The target is the UPF0147 protein MsAm2_02490 from Methanosarcinaceae archaeon Am2.

Target sequence: MATDEYNETIAQCVMELDMIANDTSVPRNIRRSVTEIISILQNDNQELFLRATSGLSILSDVSSDPNLPMHTGTLIWSILGKLETIPPEV

Starting binder sequence: SRDYEEKVDKIAKMLLEAAENEKEAEYIKRVVKKFRKLLEEVVESGDDEDLEEAMKKVKKIIEKYADDDIPKRLIFVAYRAFKHLLEEVLD

Backbone model:
């Protein structure tokens, strides 16, 4: 039950990241990094917390790219916030 | 046994799964050992413990053994795991 909430959060993040990955106005290097993050978040062989933490690390680097369009930066900030809420399973 | 000790054990197991070699596993074991002591102190101090002060101690723990062989990703996952558990205990 609680896990369903966090899986839904990950799915929402993937959906938003996919929009960025397919936005040709976004620089190619950023779209490639976002595609890598999607792959990480969807890796069912890892615990949700580990997936979220790995995605956070890469996405944080992306968020500081000066060529990031302002609209995309706003969306990335929102995604970072969502990923931060994913706790370890204890 | 205390409930938080079981939770630390689960976090330790997960963090060890994130370790990719023996040096990283040793790092995790050392920081978890220090974190157990910190968590015990926080629990004994009661509900009035300040998360911000506890997290300053966590930062010192995760940095103490972080040399060039310990990647930022592993330090970050340990940091986040300890923060989330402290948030649960202090809630």

All structures and binding effects described here are computed predictions, and none has been measured.

## Round 1: R80E and E88D

Problem: In binder helix 4, Arg80 lies against the target's Phe49, Thr53, Leu56 and Glu84. It hydrogen-bonds to Thr53 and the backbone of Glu84 and Ile86, and forms a salt bridge with Glu84. Binder Glu88 grazes target Val90. Is the R80E/E88D variant predicted to be affinity-enhancing, affinity-reducing or neutral?

Solution: Affinity-reducing, so the starting design remains the parent. The variant has no reliable modelled pose. Glutamate cannot replace arginine's hydrogen-bond donors and may repel target Glu84, though the mutations are not tested separately.

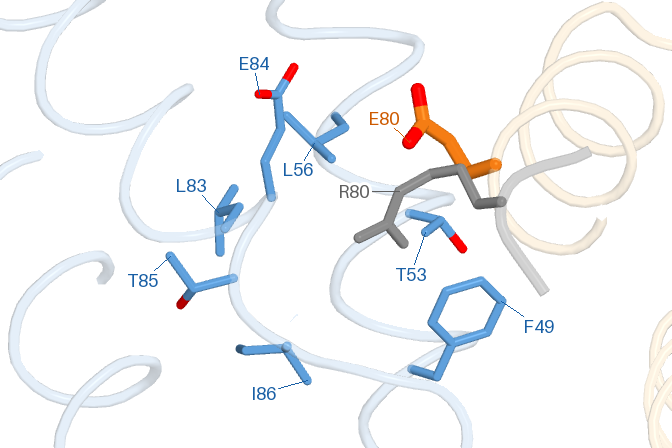
R80E beside target Phe49, Thr53, Leu56 and Glu84, with the old side chain gray, the new one orange and target residues blue. In every panel, a dashed line is a polar contact in that particular model; the discussion ignores those that don't recur across predictions.

## Round 2: I11M

Problem: Ile11, in binder helix 1, rests against Pro88 and Val90 in the target's C-terminal loop. Where does I11M land relative to the parent in predicted affinity?

Solution: Below it, and the binder cannot be placed with confidence. Methionine is also hydrophobic, but its longer, more flexible chain may fit this spot less well.

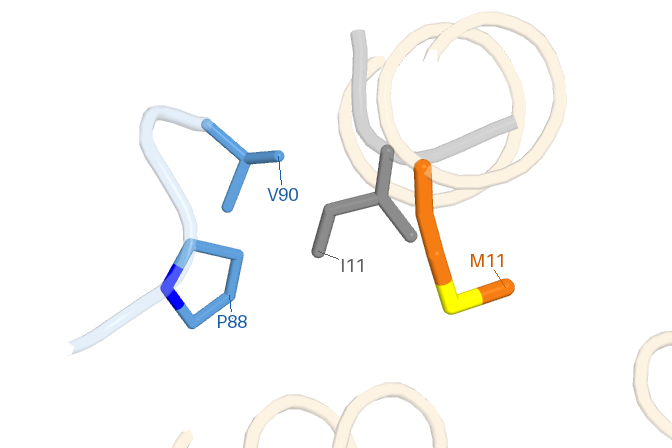
I11M beside target Pro88 and Val90.

## Round 3: M14F and A81D

Problem: Binder Met14, in helix 1, touches target Glu47, Phe49, Leu50 and Pro88. Binder Ala81, in helix 4, touches Phe49. True or false: M14F with A81D would boost predicted affinity.

Solution: False; it falls sharply, and no dependable pose emerges. Aspartate would press a charge against the target's Phe49 ring, and phenylalanine may crowd position 14. Either could be responsible.

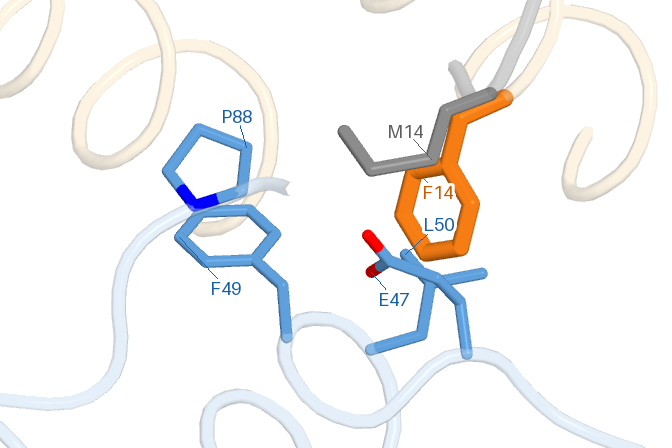
M14F near target Glu47, Phe49, Leu50 and Pro88, with the variant laid onto the earlier design's pose.

## Round 4: K7G and F76Y

Problem: Lys7, in binder helix 1, contacts target Val90. Phe76, in binder helix 4, covers target Thr53, Leu56 and Ser57. How would you characterise the modelled impact of K7G with F76Y on the bound state?

Solution: It is destabilised. Gly7 hardly reaches Val90, while Tyr76 gives up Ser57 and hydrogen-bonds to target Glu84. Binder Arg80 and Lys83 lose their salt bridges to Glu84, and Ile11 loses Pro88. New contacts with target Leu50 and Asp61 apparently fail to compensate. Glycine may also loosen helix 1, so the blame cannot be assigned.

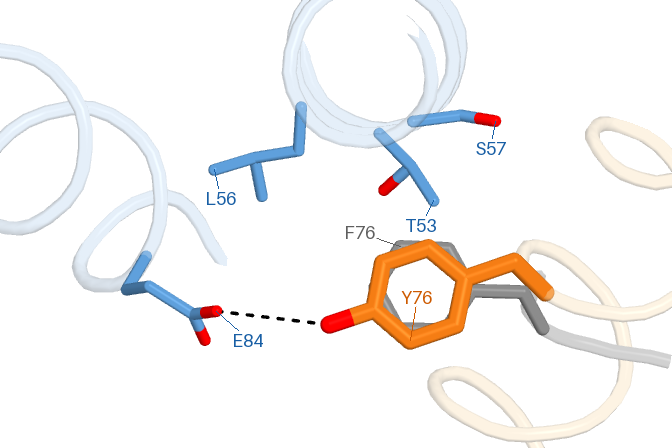
F76Y among target Thr53, Leu56, Ser57 and Glu84.

## Round 5: K10E

Problem: Lys10, in binder helix 1, leans on target Val90. Classify the predicted effect of K10E as affinity-enhancing, affinity-reducing or neutral.

Solution: Affinity-reducing, with the pose left uncertain. Glutamate offers less hydrocarbon to Val90 and may be repelled by the target's nearby Glu89.

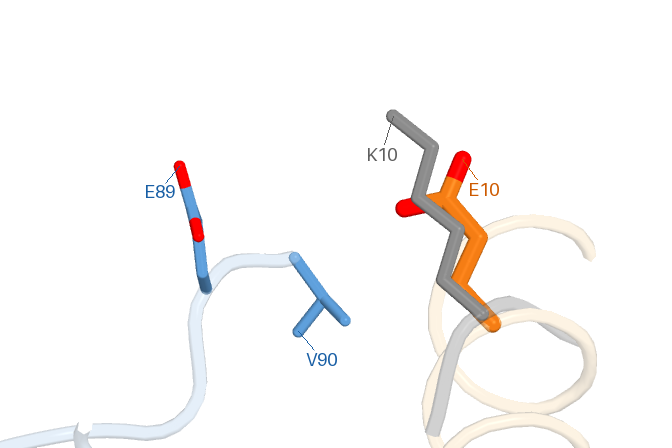
K10E beside target Glu89 and Val90.

## Round 6: V77M and H84F

Problem: In binder helix 4, Val77 touches target Phe49 and Thr53. Binder His84 meets target Pro87 and Pro88 and hydrogen-bonds to the backbone of target Glu84. Where is the V77M/H84F variant predicted to land relative to the parent?

Solution: Above it, and it becomes the new parent. Met77 contacts Leu50 and Thr53, Phe84 nestles among Phe49, Ile86, Pro87 and Pro88, and binder Ala18 reaches Leu50. Histidine's hydrogen bond disappears, as do the salt bridges to target Glu84 and the contact between binder Ile11 and Pro88. Better hydrophobic burial probably outweighs these losses, though the gain belongs to the pair.

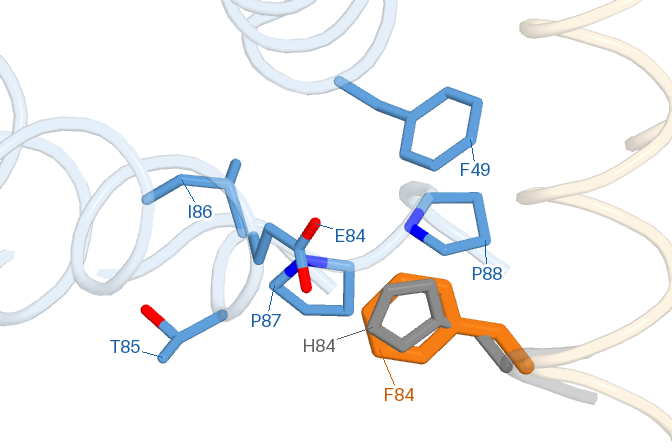
H84F among target Phe49, Glu84, Ile86, Pro87 and Pro88.

## Round 7: M14P

Problem: Binder Met14 still spans target Glu47, Phe49, Leu50 and Pro88. True or false: M14P is expected to raise affinity.

Solution: False; predicted affinity drops steeply. Pro14 retains only Leu50. Binder Lys7 and Ile11 lose Val90 and Ala18 loses Leu50, although Ile11 picks up Pro88 and Met77 picks up Ser54. Proline lacks a backbone amide hydrogen and probably distorts helix 1, which would explain such widespread changes.

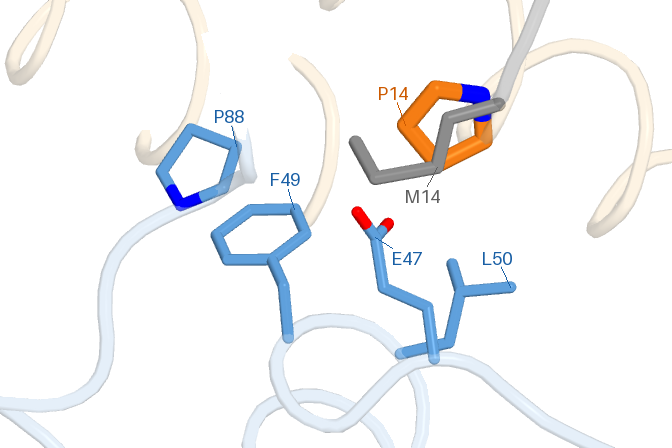
M14P near target Glu47, Phe49, Leu50 and Pro88.

## Round 8: R80I

Problem: Binder Arg80, now without its salt bridge, still touches target Phe49, Thr53 and Leu56 and hydrogen-bonds to Thr53 and the backbone of Glu84 and Ile86. What does R80I do to the modelled bound state?

Solution: It is strongly destabilised. Ile80 keeps contact with Phe49 and Thr53, but Leu56 and the hydrogen bonds are lost, and neighbouring contacts shuffle. The site seems to need arginine's long reach and its polar tip, which donates hydrogen bonds.

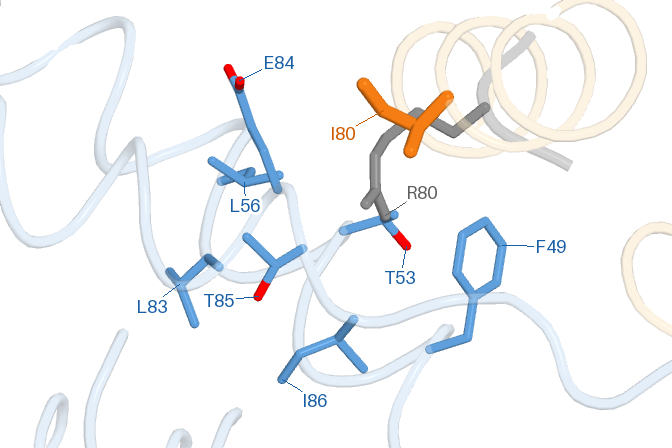
R80I among target Phe49, Thr53, Leu56, Glu84 and Ile86.

## Round 9: F84N

Problem: Binder Phe84 sits between the target's helical Phe49 and loop residues Ile86, Pro87 and Pro88. Should F84N be classed as enhancing, reducing or neutral for predicted affinity?

Solution: Strongly reducing, and the complex has no trustworthy pose. Small, polar asparagine probably leaves this hydrophobic hollow underfilled.

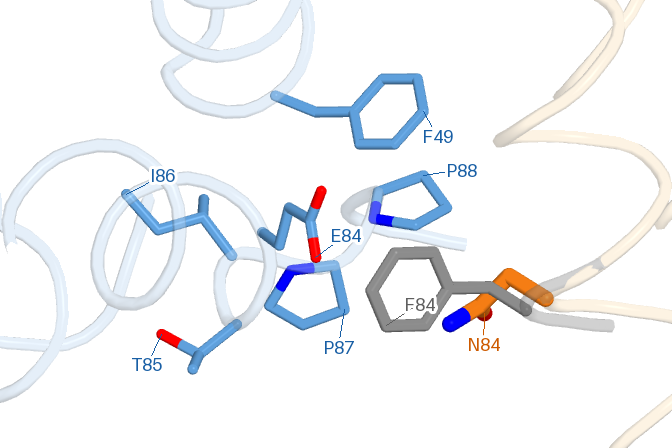
F84N among target Phe49, Ile86, Pro87 and Pro88.

## Round 10: F84M

Problem: F84M replaces the same binder ring, which touches target Phe49, Ile86, Pro87 and Pro88. Where does this variant land against the parent in predicted binding?

Solution: Below it. Met84 reaches the same target residues, while binder Phe76 loses Leu56. A flat, rigid ring probably fits against Phe49 and the prolines more snugly than a flexible chain does.

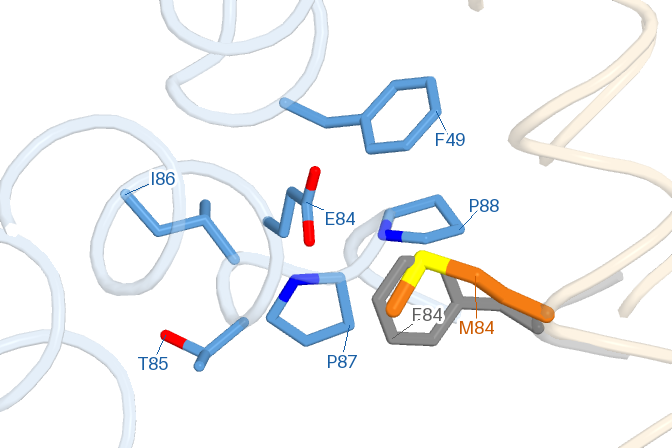
F84M among target Phe49, Ile86, Pro87 and Pro88.

## Round 11: M14I

Problem: In the parent, binder Met14 contacts target Glu47, Phe49, Leu50 and Pro88. True or false: M14I would boost computed affinity.

Solution: True, it goes up, and M14I is carried forward. Ile14 keeps Glu47, Leu50 and Pro88 but releases Phe49, and binder Glu17 now touches Leu50. A compact, less flexible hydrophobic side chain may let helix 1 settle better around Leu50.

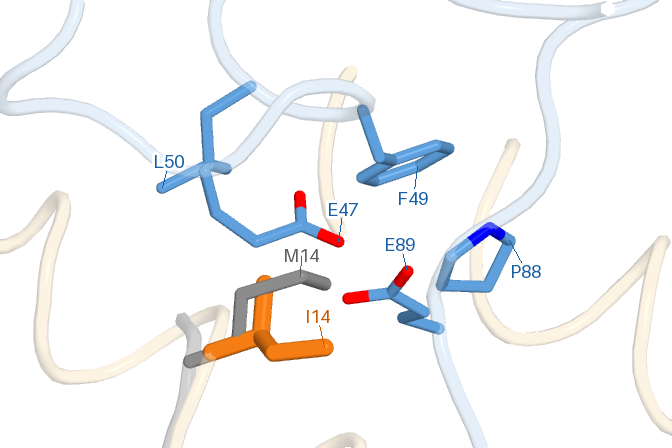
M14I near target Glu47, Phe49, Leu50 and Pro88.

## Round 12: E88Y

Problem: Glu88, near the end of binder helix 4, only brushes target Val90. How would you describe the predicted impact of E88Y on the bound state?

Solution: It is essentially unaltered, and the parent stays. Tyr88 makes no lasting target contact, so this position probably lies too far out for a ring to help.

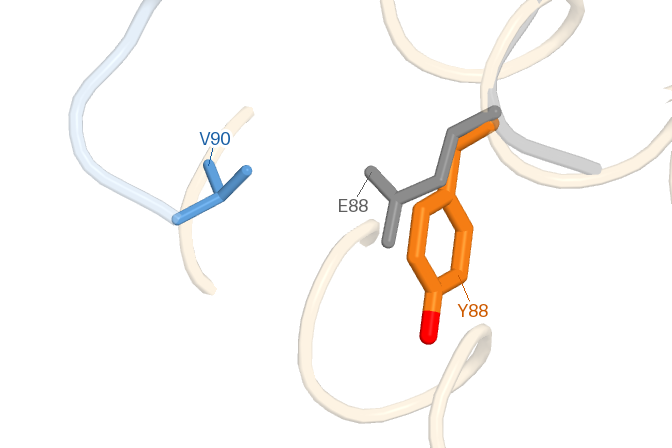
E88Y with target Val90.

## Round 13: K10F and F84V

Problem: Binder Lys10 touches target Val90, and binder Phe84 touches Phe49, Ile86, Pro87 and Pro88. Classify the K10F/F84V variant by predicted affinity: enhancing, reducing or neutral.

Solution: Strongly reducing, with no well-defined pose. Valine is probably too short to fill the space left by Phe84, in line with the other replacements of that ring. K10F may also contribute.

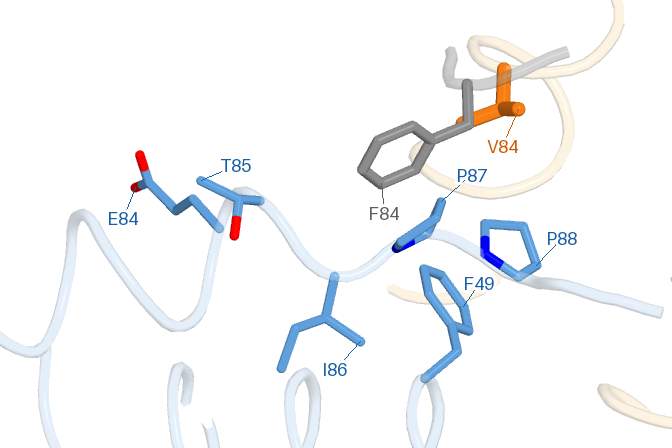
F84V among target Phe49, Ile86, Pro87 and Pro88.

## Round 14: I14H and E17L

Problem: In binder helix 1, Ile14 contacts target Glu47, Leu50 and Pro88, and Glu17 contacts Leu50. Where would I14H with E17L put predicted affinity relative to the parent?

Solution: Far below it. His14 keeps Glu47 and hydrogen-bonds to the backbone of target Glu89, but abandons Leu50 and Pro88. Leu17 only skims Leu50, and binder Phe84 trades Phe49 and Ile86 for Val90. A polar ring at 14 may disturb the hydrophobic cluster, although its effect cannot be separated from that of E17L.

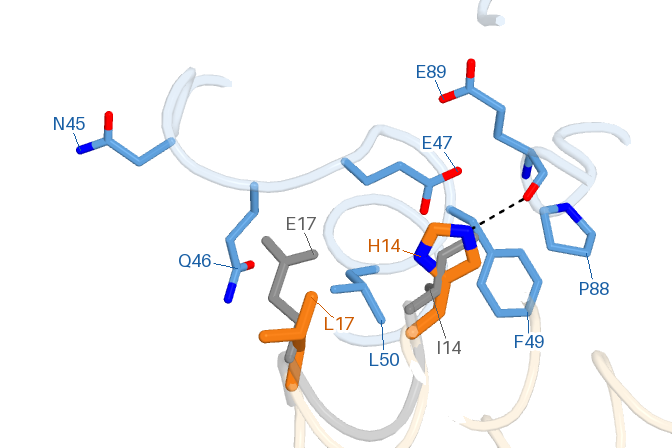
I14H and E17L near target Glu47, Leu50, Pro88 and Glu89.

## Round 15: R73V

Problem: Arg73, in binder helix 4, has no persistent contact with the target. True or false: R73V is predicted to strengthen binding.

Solution: True, and this variant becomes the parent. Val73 makes only glancing contact with target Ser54 and Ser57, too little to explain the gain. Removing a long, charged side chain from the edge of the interface may ease the fit.

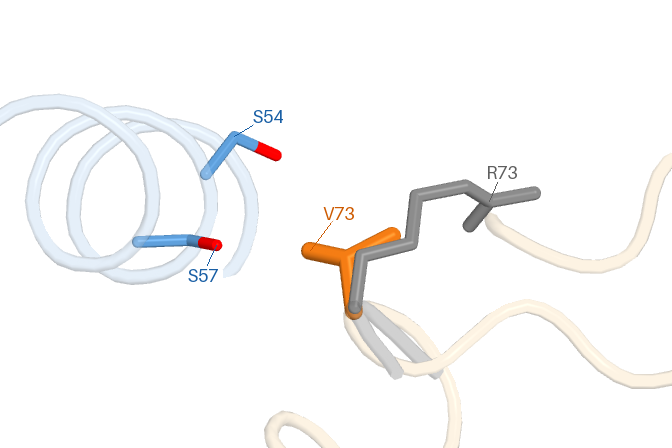
R73V beside target Ser54 and Ser57.

## Round 16: I11L

Problem: Binder Ile11 now touches only target Val90. What is the expected impact of I11L on the bound state?

Solution: It is about as stable as before, and Ile11 is kept. Leu11 meets Val90 more faintly. Since methionine fared worse in an earlier parent, the position may prefer a branched hydrophobic side chain of this size.

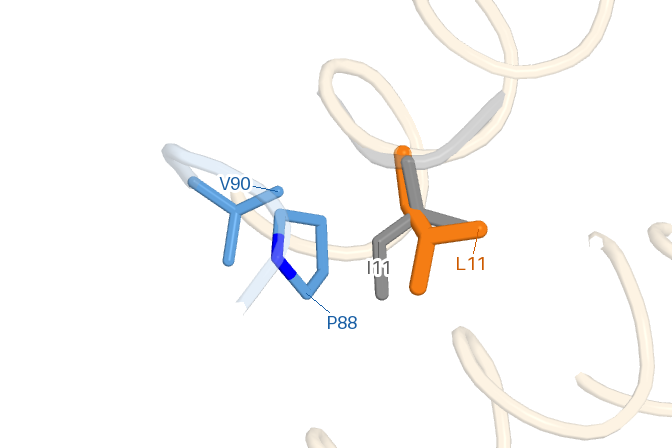
I11L beside target Pro88 and Val90.

## Round 17: L51F

Problem: Leu51, in binder helix 3, makes no regular contact with the target. Is L51F affinity-enhancing, affinity-reducing or neutral in the prediction?

Solution: Neutral, so the parent is unchanged. Phe51 is likewise out of contact, and the binder appears to tolerate the larger side chain.

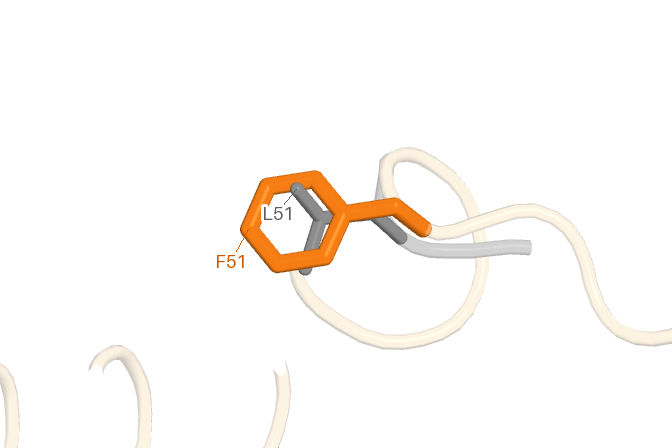
L51F, with no target residue close enough to be drawn.

## Round 18: M77H

Problem: Met77, in binder helix 4, lies across target Leu50 and Thr53. Where does M77H land relative to the parent in modelled affinity?

Solution: Below it. His77 keeps both contacts and adds a hydrogen bond to target Ser54. That bond probably does not repay the cost of burying a polar ring against Leu50.

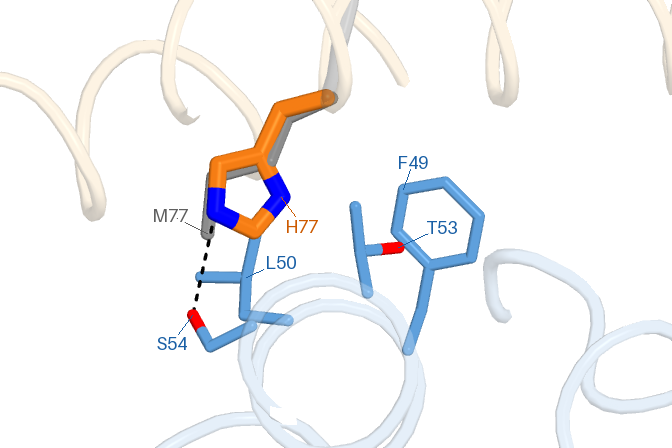
M77H among target Phe49, Leu50, Thr53 and Ser54.

## The final design

The best design comes from round 15 and carries M14I, R73V, V77M and H84F. It is predicted to bind far better than the starting design, with a confidently modelled interface.

Final binder sequence: SRDYEEKVDKIAKILLEAAENEKEAEYIKRVVKKFRKLLEEVVESGDDEDLEEAMKKVKKIIEKYADDDIPKVLIFMAYRAFKFLLEEVLD

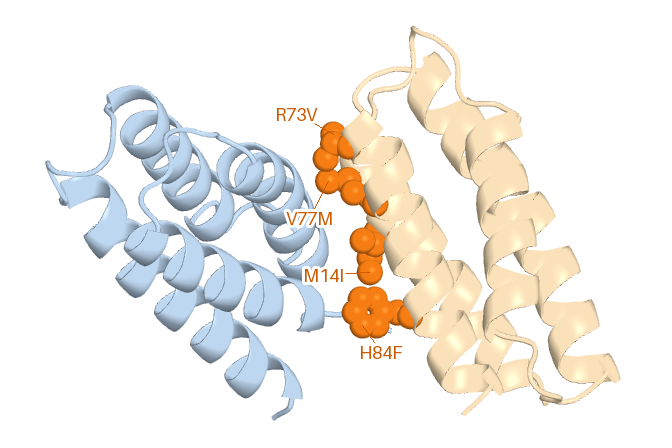
The whole final complex, with the target pale blue, the binder pale orange and side chains that differ from the start as orange spheres.

## What this target wants

The predictions favor a mostly hydrophobic interface, with binder helices 1 and 4 covering the target's Phe49, Leu50 and Thr53 and its loop from Ile86 to Val90.

In binder helix 4, they favor arginine at 80, hydrogen-bonded to target Thr53 and the backbone of Glu84 and Ile86, and phenylalanine at 84, between Phe49 and the loop prolines. Methionine suits 77, over Leu50 and Thr53, and valine does better than arginine at 73. Phe76 against Thr53 and Ser57, and small Ala81 against Phe49, are retained, though neither is varied alone.

In binder helix 1, the predictions favor isoleucine at 14, facing target Glu47, Leu50 and Pro88. Beside Val90, they favor isoleucine or leucine at 11 and lysine over glutamate at 10. Lys7 and Ala18 complete this face, while the changes tried at binder positions 51 and 88 bring no predicted gain.

The predictions argue against proline within helix 1, the loss of Arg80, a smaller side chain at 84, and polar or charged groups pressed against the target's Phe49 and Leu50. A new hydrogen bond does not by itself improve predicted binding here, and good hydrophobic fit appears to matter more than salt bridges to target Glu84.